Biochemist: A glutamine on a helix of this bacterial hemagglutinin meets both CDR1 and CDR3 of our starting nanobody.

The target is: MKEKIEELPWRSVKIEPGTQKTFDAASHAVFINSQYTLLKEFGEERLHFPEGLMKAMGEMADLETSALVERKKSTLTEQLKAKDAERDKALRYIFGMIRTQLHSPHTAEREAAEELDIKLRNFRYIRHQGYDVESGNIDSMLMDAERLKKEINTLHLEESFDCLREANKAYERLVKERDAERLANNRPSMRNLRPRADKLYELACQYVQASYLFAQTAEERNKIEELVARLNQRVRNIKTSHRKSASQRRRRGKEDEAAEGA

The starting binder is: QVQLVESGGGLVQAGGSLRLSCAASGFSISNYVVAWFRRAPGKEREFVAAILGLDGSTFYTDSVKGRFTISRDHAKNTVSLQMNSLRPEDTAVYYCATFRPLKGLEYWGQGTRVTVSA

Predicted starting complex, target first:
Amino acid sequence: MKEKIEELPWRSVKIEPGTQKTFDAASHAVFINSQYTLLKEFGEERLHFPEGLMKAMGEMADLETSALVERKKSTLTEQLKAKDAERDKALRYIFGMIRTQLHSPHTAEREAAEELDIKLRNFRYIRHQGYDVESGNIDSMLMDAERLKKEINTLHLEESFDCLREANKAYERLVKERDAERLANNRPSMRNLRPRADKLYELACQYVQASYLFAQTAEERNKIEELVARLNQRVRNIKTSHRKSASQRRRRGKEDEAAEGA
Amino acid sequence: QVQLVESGGGLVQAGGSLRLSCAASGFSISNYVVAWFRRAPGKEREFVAAILGLDGSTFYTDSVKGRFTISRDHAKNTVSLQMNSLRPEDTAVYYCATFRPLKGLEYWGQGTRVTVSA
């Protein structure tokens, strides 16, 4: 026969379970930060926390907050497409004019086109790679073109090469912005953060319970009871706020349906 | 299912020693507090000793400090209570326990009797 003792008759605190899957990401971050703040104010030494636990909880609270900062939807994709189109237009014009001027009846123009065709031959396919063409290939082409200024002038292509250079610089700047945005967003996902934060909080709660059991005086017990009461009130406040938000969404949905069906 | 099974109790003369063992199943003792409590006849259950899961820190009630030693064996998933210099007032049923504060659950063993004769 199994015996279970489900109640401690004289020494127990009850900590409200706050880490349920029904919390959305924002409510969970508020919960973790709120509980961390209360535990830190009470004092990790008074709670017998192992070294590093409070620090790890603080780091998790900060990371959850950072993960919630909505990334502005990036308009960089549209700007990148626009600048790639500008580069493509310039490349089409440059190589189109070179090809046309290979047939020029004017000796100076024909010879300039021949030199440009030979020296820039390796770059004539940049455009065929679509808008994923590497900016480095264009930079290399522009570098080679520095030795061809006379030929470029003869064919009146200075402005076309300037447009290409400006569009390529703009494209590279936008890629740097996108890469910086990706690095800022390369933090652990909420999928990874939330289980880790919950585990640290569960461990902290075990130490709160243990400290209550270790208490030698009524004063120590009362202080821990007050901490637990505050922890529990914060959980209840967050649960109430979450339920109100869910109810408001359902009410708005019914109102929208009624307005449509009228 | 979480289970705790105590063993090692018995009859011993004052000044003697006993070693209690708490075999845990359904969880790792490395992750959770395990504590010993005792109940003497006609008295309330009292805390004796605990070992914390993460760092292995130990705590004792004042009346056993220096005489009792709590320890754990991660490979066997057991927690032990070495009781030295036993006194008649140590006579009690000894229980091991663990807790899940966020789930509101407590797990207790069935207890092992320790009797210390004068």

Structural biologist: That is target Gln206, numbering each chain sequentially, without an antibody scheme. All structures and effects on binding here are computed predictions, not measurements.

Biochemist: Binder Leu54 touches target Leu203, while binder Leu102 lies against target Ile15, Tyr201, Glu202 and Cys205. Do L54F and L102F weaken binding?

Structural biologist: Yes, predicted binding is weaker, so the start remains the running best. No reliable pose emerges, but rigid rings may fit less easily than leucines.

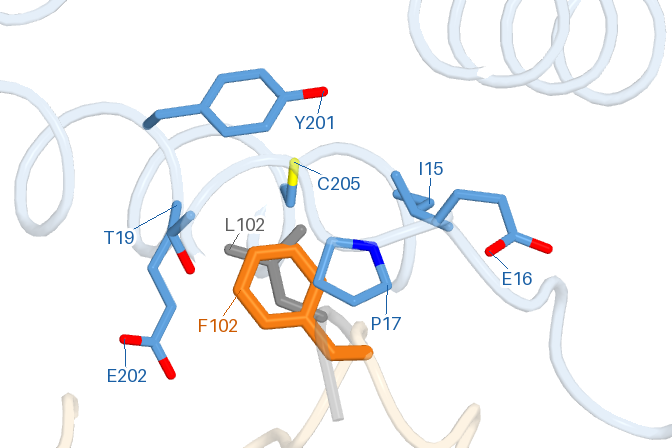
L102F near target Ile15, Tyr201 and Cys205, with the old side chain gray, the new orange and target residues blue. Here and below, any dashes link polar atoms that lie close in one sampled model; only those that persist from model to model count as bonds in the text.

Biochemist: Are D55F, F99Y and P101Y likely to hurt? Binder Asp55 hydrogen-bonds to target Tyr207, Phe99 touches target Leu213, and Pro101 meets target Ile15, Cys205, Gln206 and Gln209.

Structural biologist: Yes, the prediction is far worse, without a dependable pose. Losing the aspartate's hydrogen bond or the proline's rigidity could contribute.

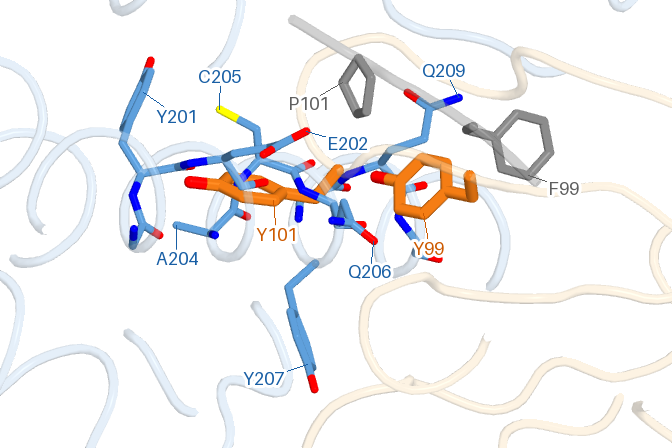
P101Y and F99Y laid onto the earlier pose, near target Cys205, Gln206 and Gln209.

Biochemist: Would you expect V33N and L54G to help? The old side chains touch target Gln206 and Leu203, respectively.

Structural biologist: No, they are predicted to hinder engagement greatly. The placement is uncertain, though both substitutions remove nonpolar surface that probably suits this helix.

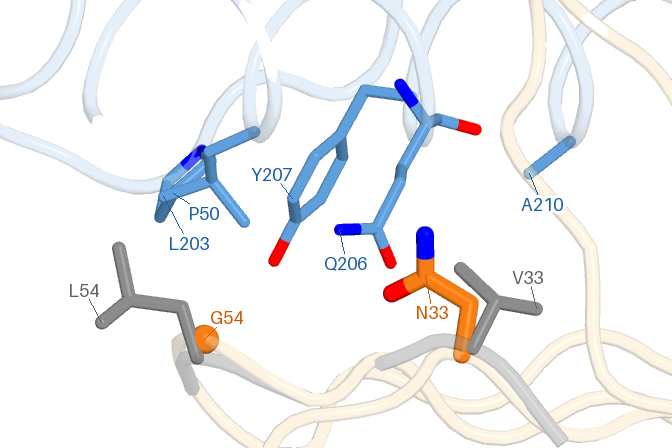
L54G and V33N laid onto the earlier pose, near target Leu203 and Gln206.

Biochemist: Do F99K and P101W weaken binding? They replace the ring on target Leu213 and the proline between target Ile15 and the helix.

Structural biologist: Yes, computed binding is far weaker. With no trustworthy pose, I can only suspect misplaced charge or excess bulk.

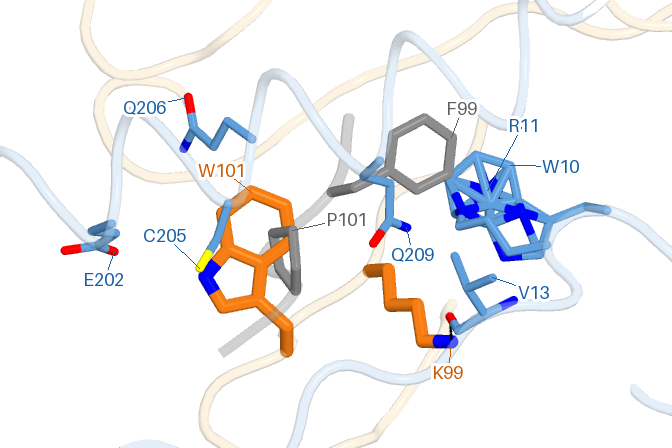
P101W and F99K near target Trp10, Cys205 and Gln209.

Biochemist: Are S30R, S57G and K103R likely to hurt? None of the original residues steadily touches the target.

Structural biologist: No, they are predicted to help greatly, and this design becomes the running best. The pose shifts: Arg30 grazes target Gln206, Gly57 brushes target Tyr207, and Arg103 has no steady partner. Those contacts hardly explain the gain. Glycine might let CDR2 settle differently, but no substitution is isolated.

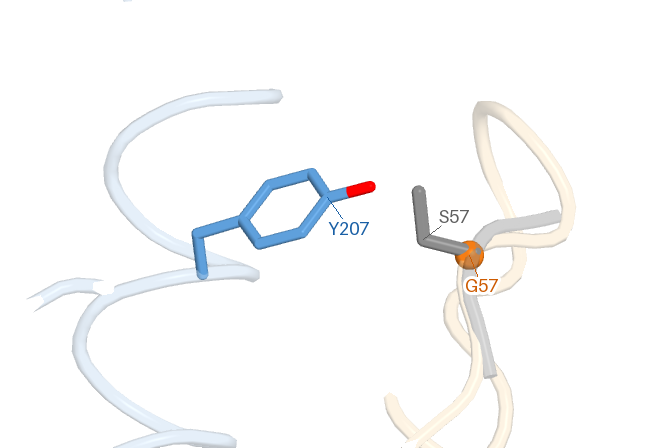
S57G beside target Tyr207, with the old binder laid onto the new pose.

Biochemist: Would G57E and F59D help? Binder Gly57 skims target Tyr207, and Phe59 rests against target His48, Tyr207, Ala210 and Phe214.

Structural biologist: No, modelled engagement is far poorer, with no convincing pose. Carboxylates probably suit this largely aromatic patch badly.

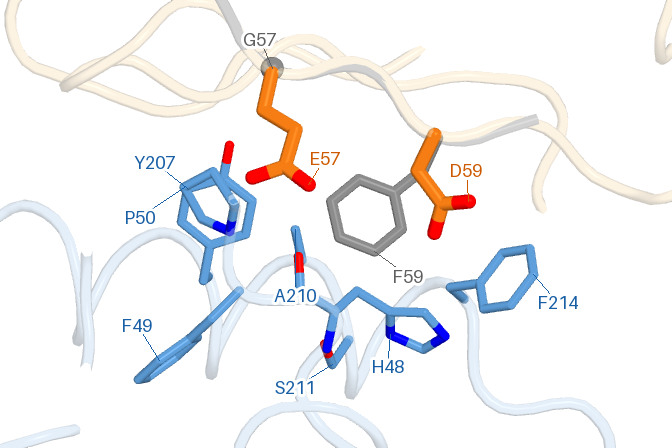
F59D and G57E laid onto the earlier pose, near target His48, Tyr207 and Phe214.

Biochemist: Do Y32H, V33I and F59S weaken binding? Binder Tyr32 grazes target Gln206, Val33 touches target Gln206 and Gln209, and Phe59 covers that aromatic patch.

Structural biologist: Yes, predicted binding is weaker. His32 and Ile33 keep the same partners, but Ser59 loses the patch, and binder Pro101 loses a backbone hydrogen bond with target Ile15. The missing ring is a plausible cause, though not separable here.

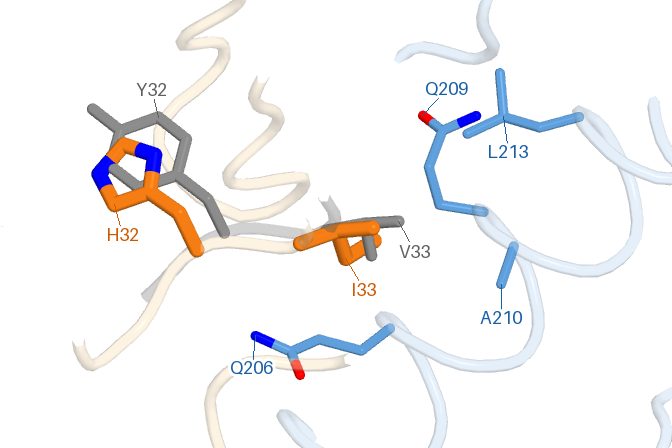
V33I and Y32H near target Gln206 and Gln209.

Biochemist: Are Y32Q and L54H likely to hurt? The tyrosine only brushes target Gln206. The leucine now touches target Glu202, Leu203 and Gln206, and its backbone hydrogen-bonds to that glutamine.

Structural biologist: Yes, the computed interaction is far worse. The binder shifts, Gln32 stays peripheral, and His54 keeps only target Leu203. A polar ring may be a poor replacement for leucine's packing.

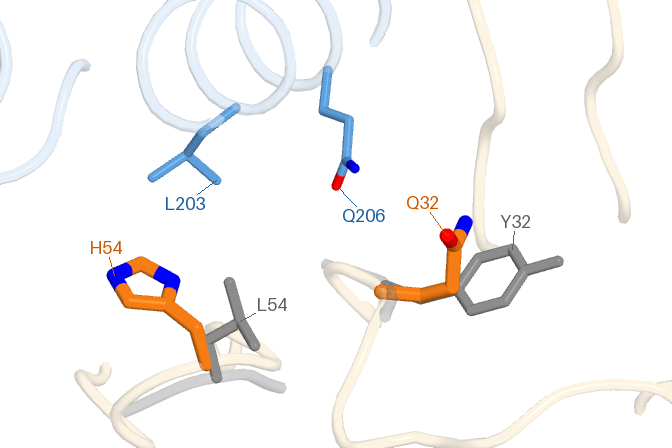
L54H and Y32Q near target Leu203 and Gln206, with the old binder laid onto the new pose.

Biochemist: Would L54I and P101E help? That leucine lies along the helix, while the proline touches target Ile15 and Cys205 and hydrogen-bonds to Ile15, backbone to backbone.

Structural biologist: No, predicted engagement falls sharply. Both new residues keep those contacts, so the contacts don't explain it. Lost loop rigidity or a charge near target Glu202 might contribute.

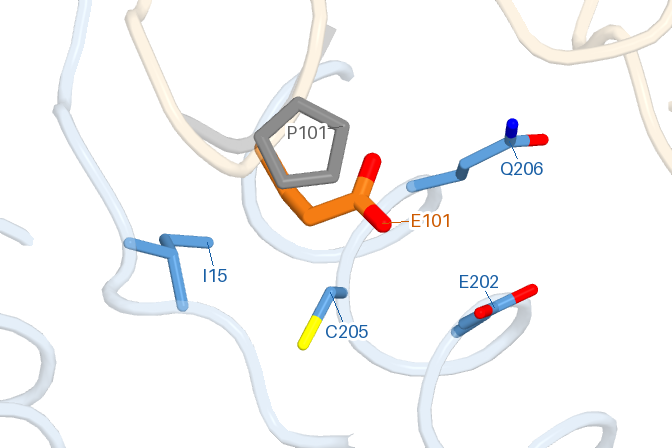
P101E near target Ile15, Glu202 and Cys205.

Biochemist: Do L52V and L105E weaken binding? Binder Leu52 touches target Gln206 and Tyr207, while Leu105 has no steady target contact.

Structural biologist: No, predicted binding is stronger, and both join the running best. Val52 keeps the same partners and Glu105 gains none. Elsewhere, Pro101 reaches target Val13, Leu102 reaches target Tyr201, and Glu106 hydrogen-bonds to target Ser12's backbone. Either substitution may help CDR3 seat more closely.

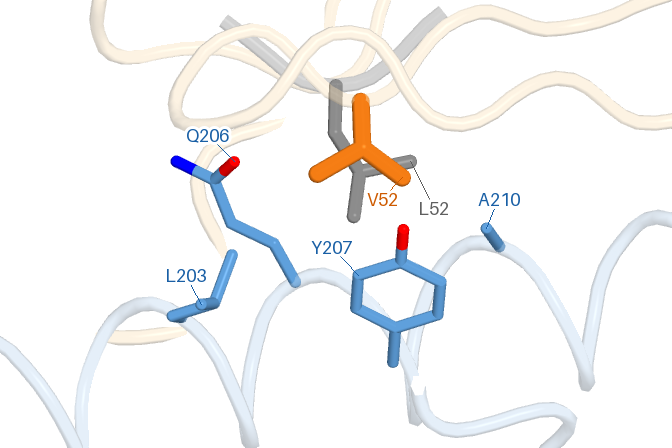
L52V near target Gln206 and Tyr207.

Biochemist: Are V52L and R100Y likely to hurt? The valine sits against target Gln206 and Tyr207, and the arginine forms a salt bridge with target Glu202.

Structural biologist: No, the predicted interaction stays about the same, and the running best stands. Leu52 keeps the valine's partners, while Tyr100 makes no steady target contact. Neither the valine nor the salt bridge seems essential, unless the substitutions offset each other.

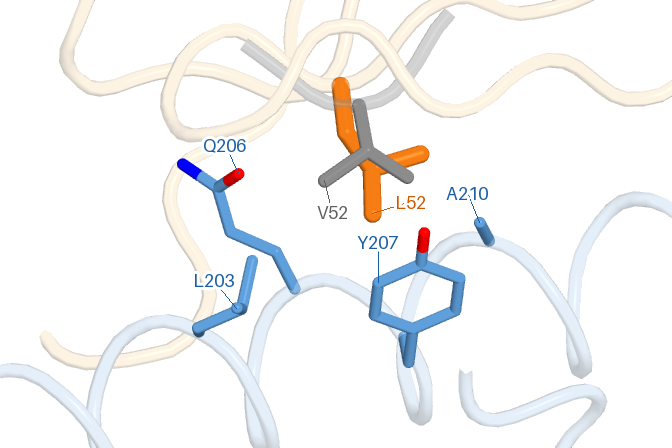
V52L near target Gln206 and Tyr207.

Biochemist: Would V52A and L102I help? They change that same valine and the leucine nestled among target Ile15, Tyr201, Glu202 and Cys205.

Structural biologist: No, expected engagement is far poorer. Ala52 loses target Gln206, as do the backbone hydrogen bonds from binder Asn31 and Gly53. Ile102 touches only target Pro17 and Cys205. Alanine may be too small to support the arrangement around the glutamine, or isoleucine's branching may fit poorly.

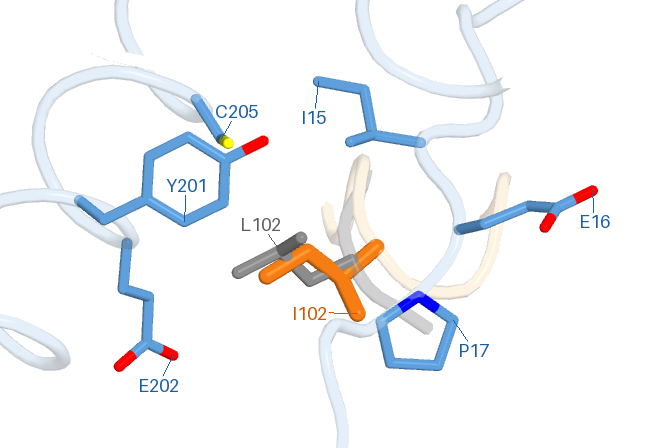
L102I near target Ile15, Pro17 and Cys205.

Biochemist: Do V33P, L54S and D55G weaken binding? Binder Val33 touches target Gln206, Gln209 and Ala210. Binder Leu54 and Asp55 both cover target Leu203 and hydrogen-bond to target Gln206 and Tyr207, respectively.

Structural biologist: Yes, modelled binding is far weaker. In a shifted pose, Pro33 retains only target Gln206, Ser54 grazes target Tyr207, and Gly55 has no steady partner. Together they probably strip away too much helix packing.

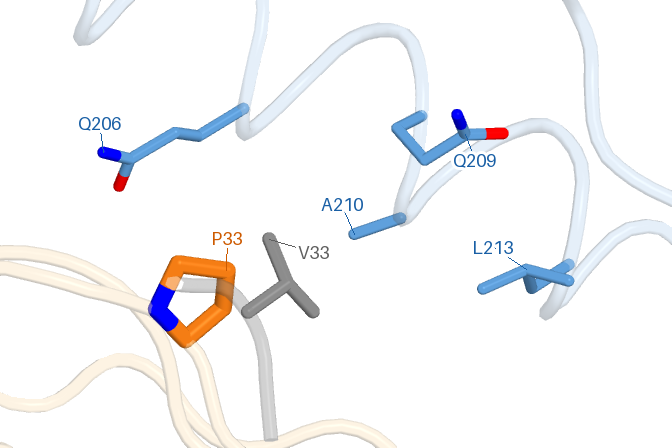
V33P near target Gln206, Gln209 and Ala210.

Biochemist: Are F59W and P101L likely to hurt? The phenylalanine covers the aromatic patch, and the proline touches target Val13, Ile15, Cys205 and Gln209.

Structural biologist: Yes, the prediction is far worse. Trp59 adds target Ser211, but Leu101 loses target Val13, Gln209 and the backbone hydrogen bond with Ile15. Disturbed CDR3 geometry seems plausible, although tryptophan's bulk could also matter.

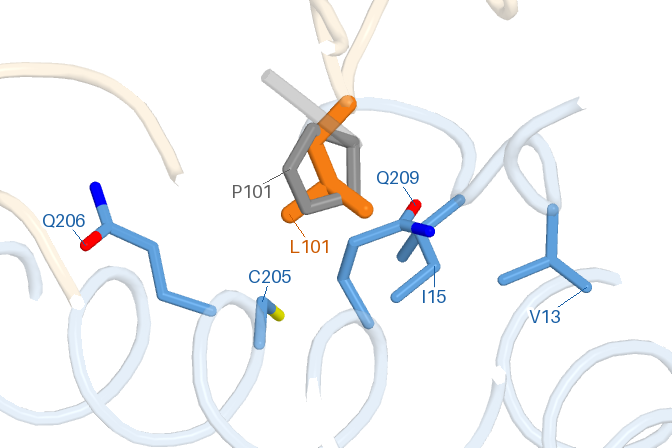
P101L near target Val13, Ile15 and Gln209.

Biochemist: Would Y32T, G57Y and L102H help? The tyrosine and glycine skim target Gln206 and Tyr207, respectively, while the leucine bridges target Ile15 and the helix.

Structural biologist: No, predicted engagement is about unchanged, so none is carried forward. Thr32 still grazes target Gln206, and Tyr57 rests against target Tyr207. His102 touches target Pro17 and Cys205 and hydrogen-bonds to Ile15's backbone. New contacts may balance lost packing.

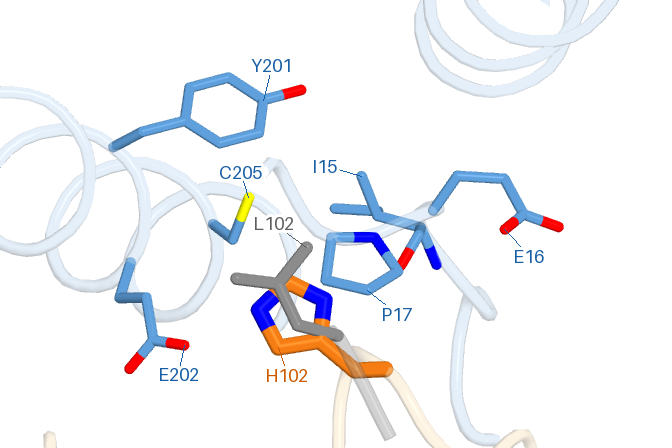
L102H near target Ile15, Pro17 and Cys205.

Biochemist: Which design is best overall?

Structural biologist: The one carrying S30R, L52V, S57G, K103R and L105E. Its predicted binding is far better than the start's, with a confidently modelled interface.

Its sequence is: QVQLVESGGGLVQAGGSLRLSCAASGFSIRNYVVAWFRRAPGKEREFVAAIVGLDGGTFYTDSVKGRFTISRDHAKNTVSLQMNSLRPEDTAVYYCATFRPLRGEEYWGQGTRVTVSA

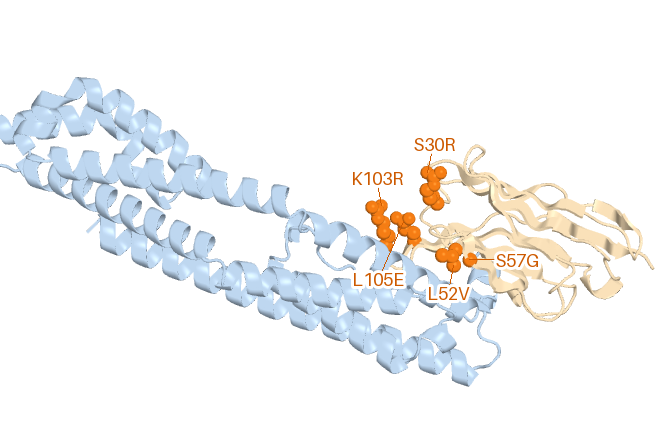
The final complex, with the target pale blue, the binder pale orange and side chains that differ from the start as orange spheres.

Biochemist: What does this target want from a binder?

Structural biologist: The predictions favor surrounding target Gln206 with backbone hydrogen bonds from binder Asn31, Gly53 and Leu54, supported by aliphatic side chains: valine at 33, valine or leucine at 52, and leucine at 54. They favor Asp55 bonding to target Tyr207, and Phe59 covering the aromatic patch. In CDR3, they favor Phe99 against target Leu213, and Pro101 and Leu102 against target Ile15 and Cys205, though histidine at 102 appears tolerable in combination. The binder's framework adds Phe37 and Phe47 against target Leu213.

Because the substitutions come in groups, these preferences are inferences. Still, every design replacing binder Val33, Leu54, Asp55, Phe59, Phe99 or Pro101 fares worse. The predictions favor avoiding new charge, extra bulk or lost packing at those positions, and exploring the interface's edges instead.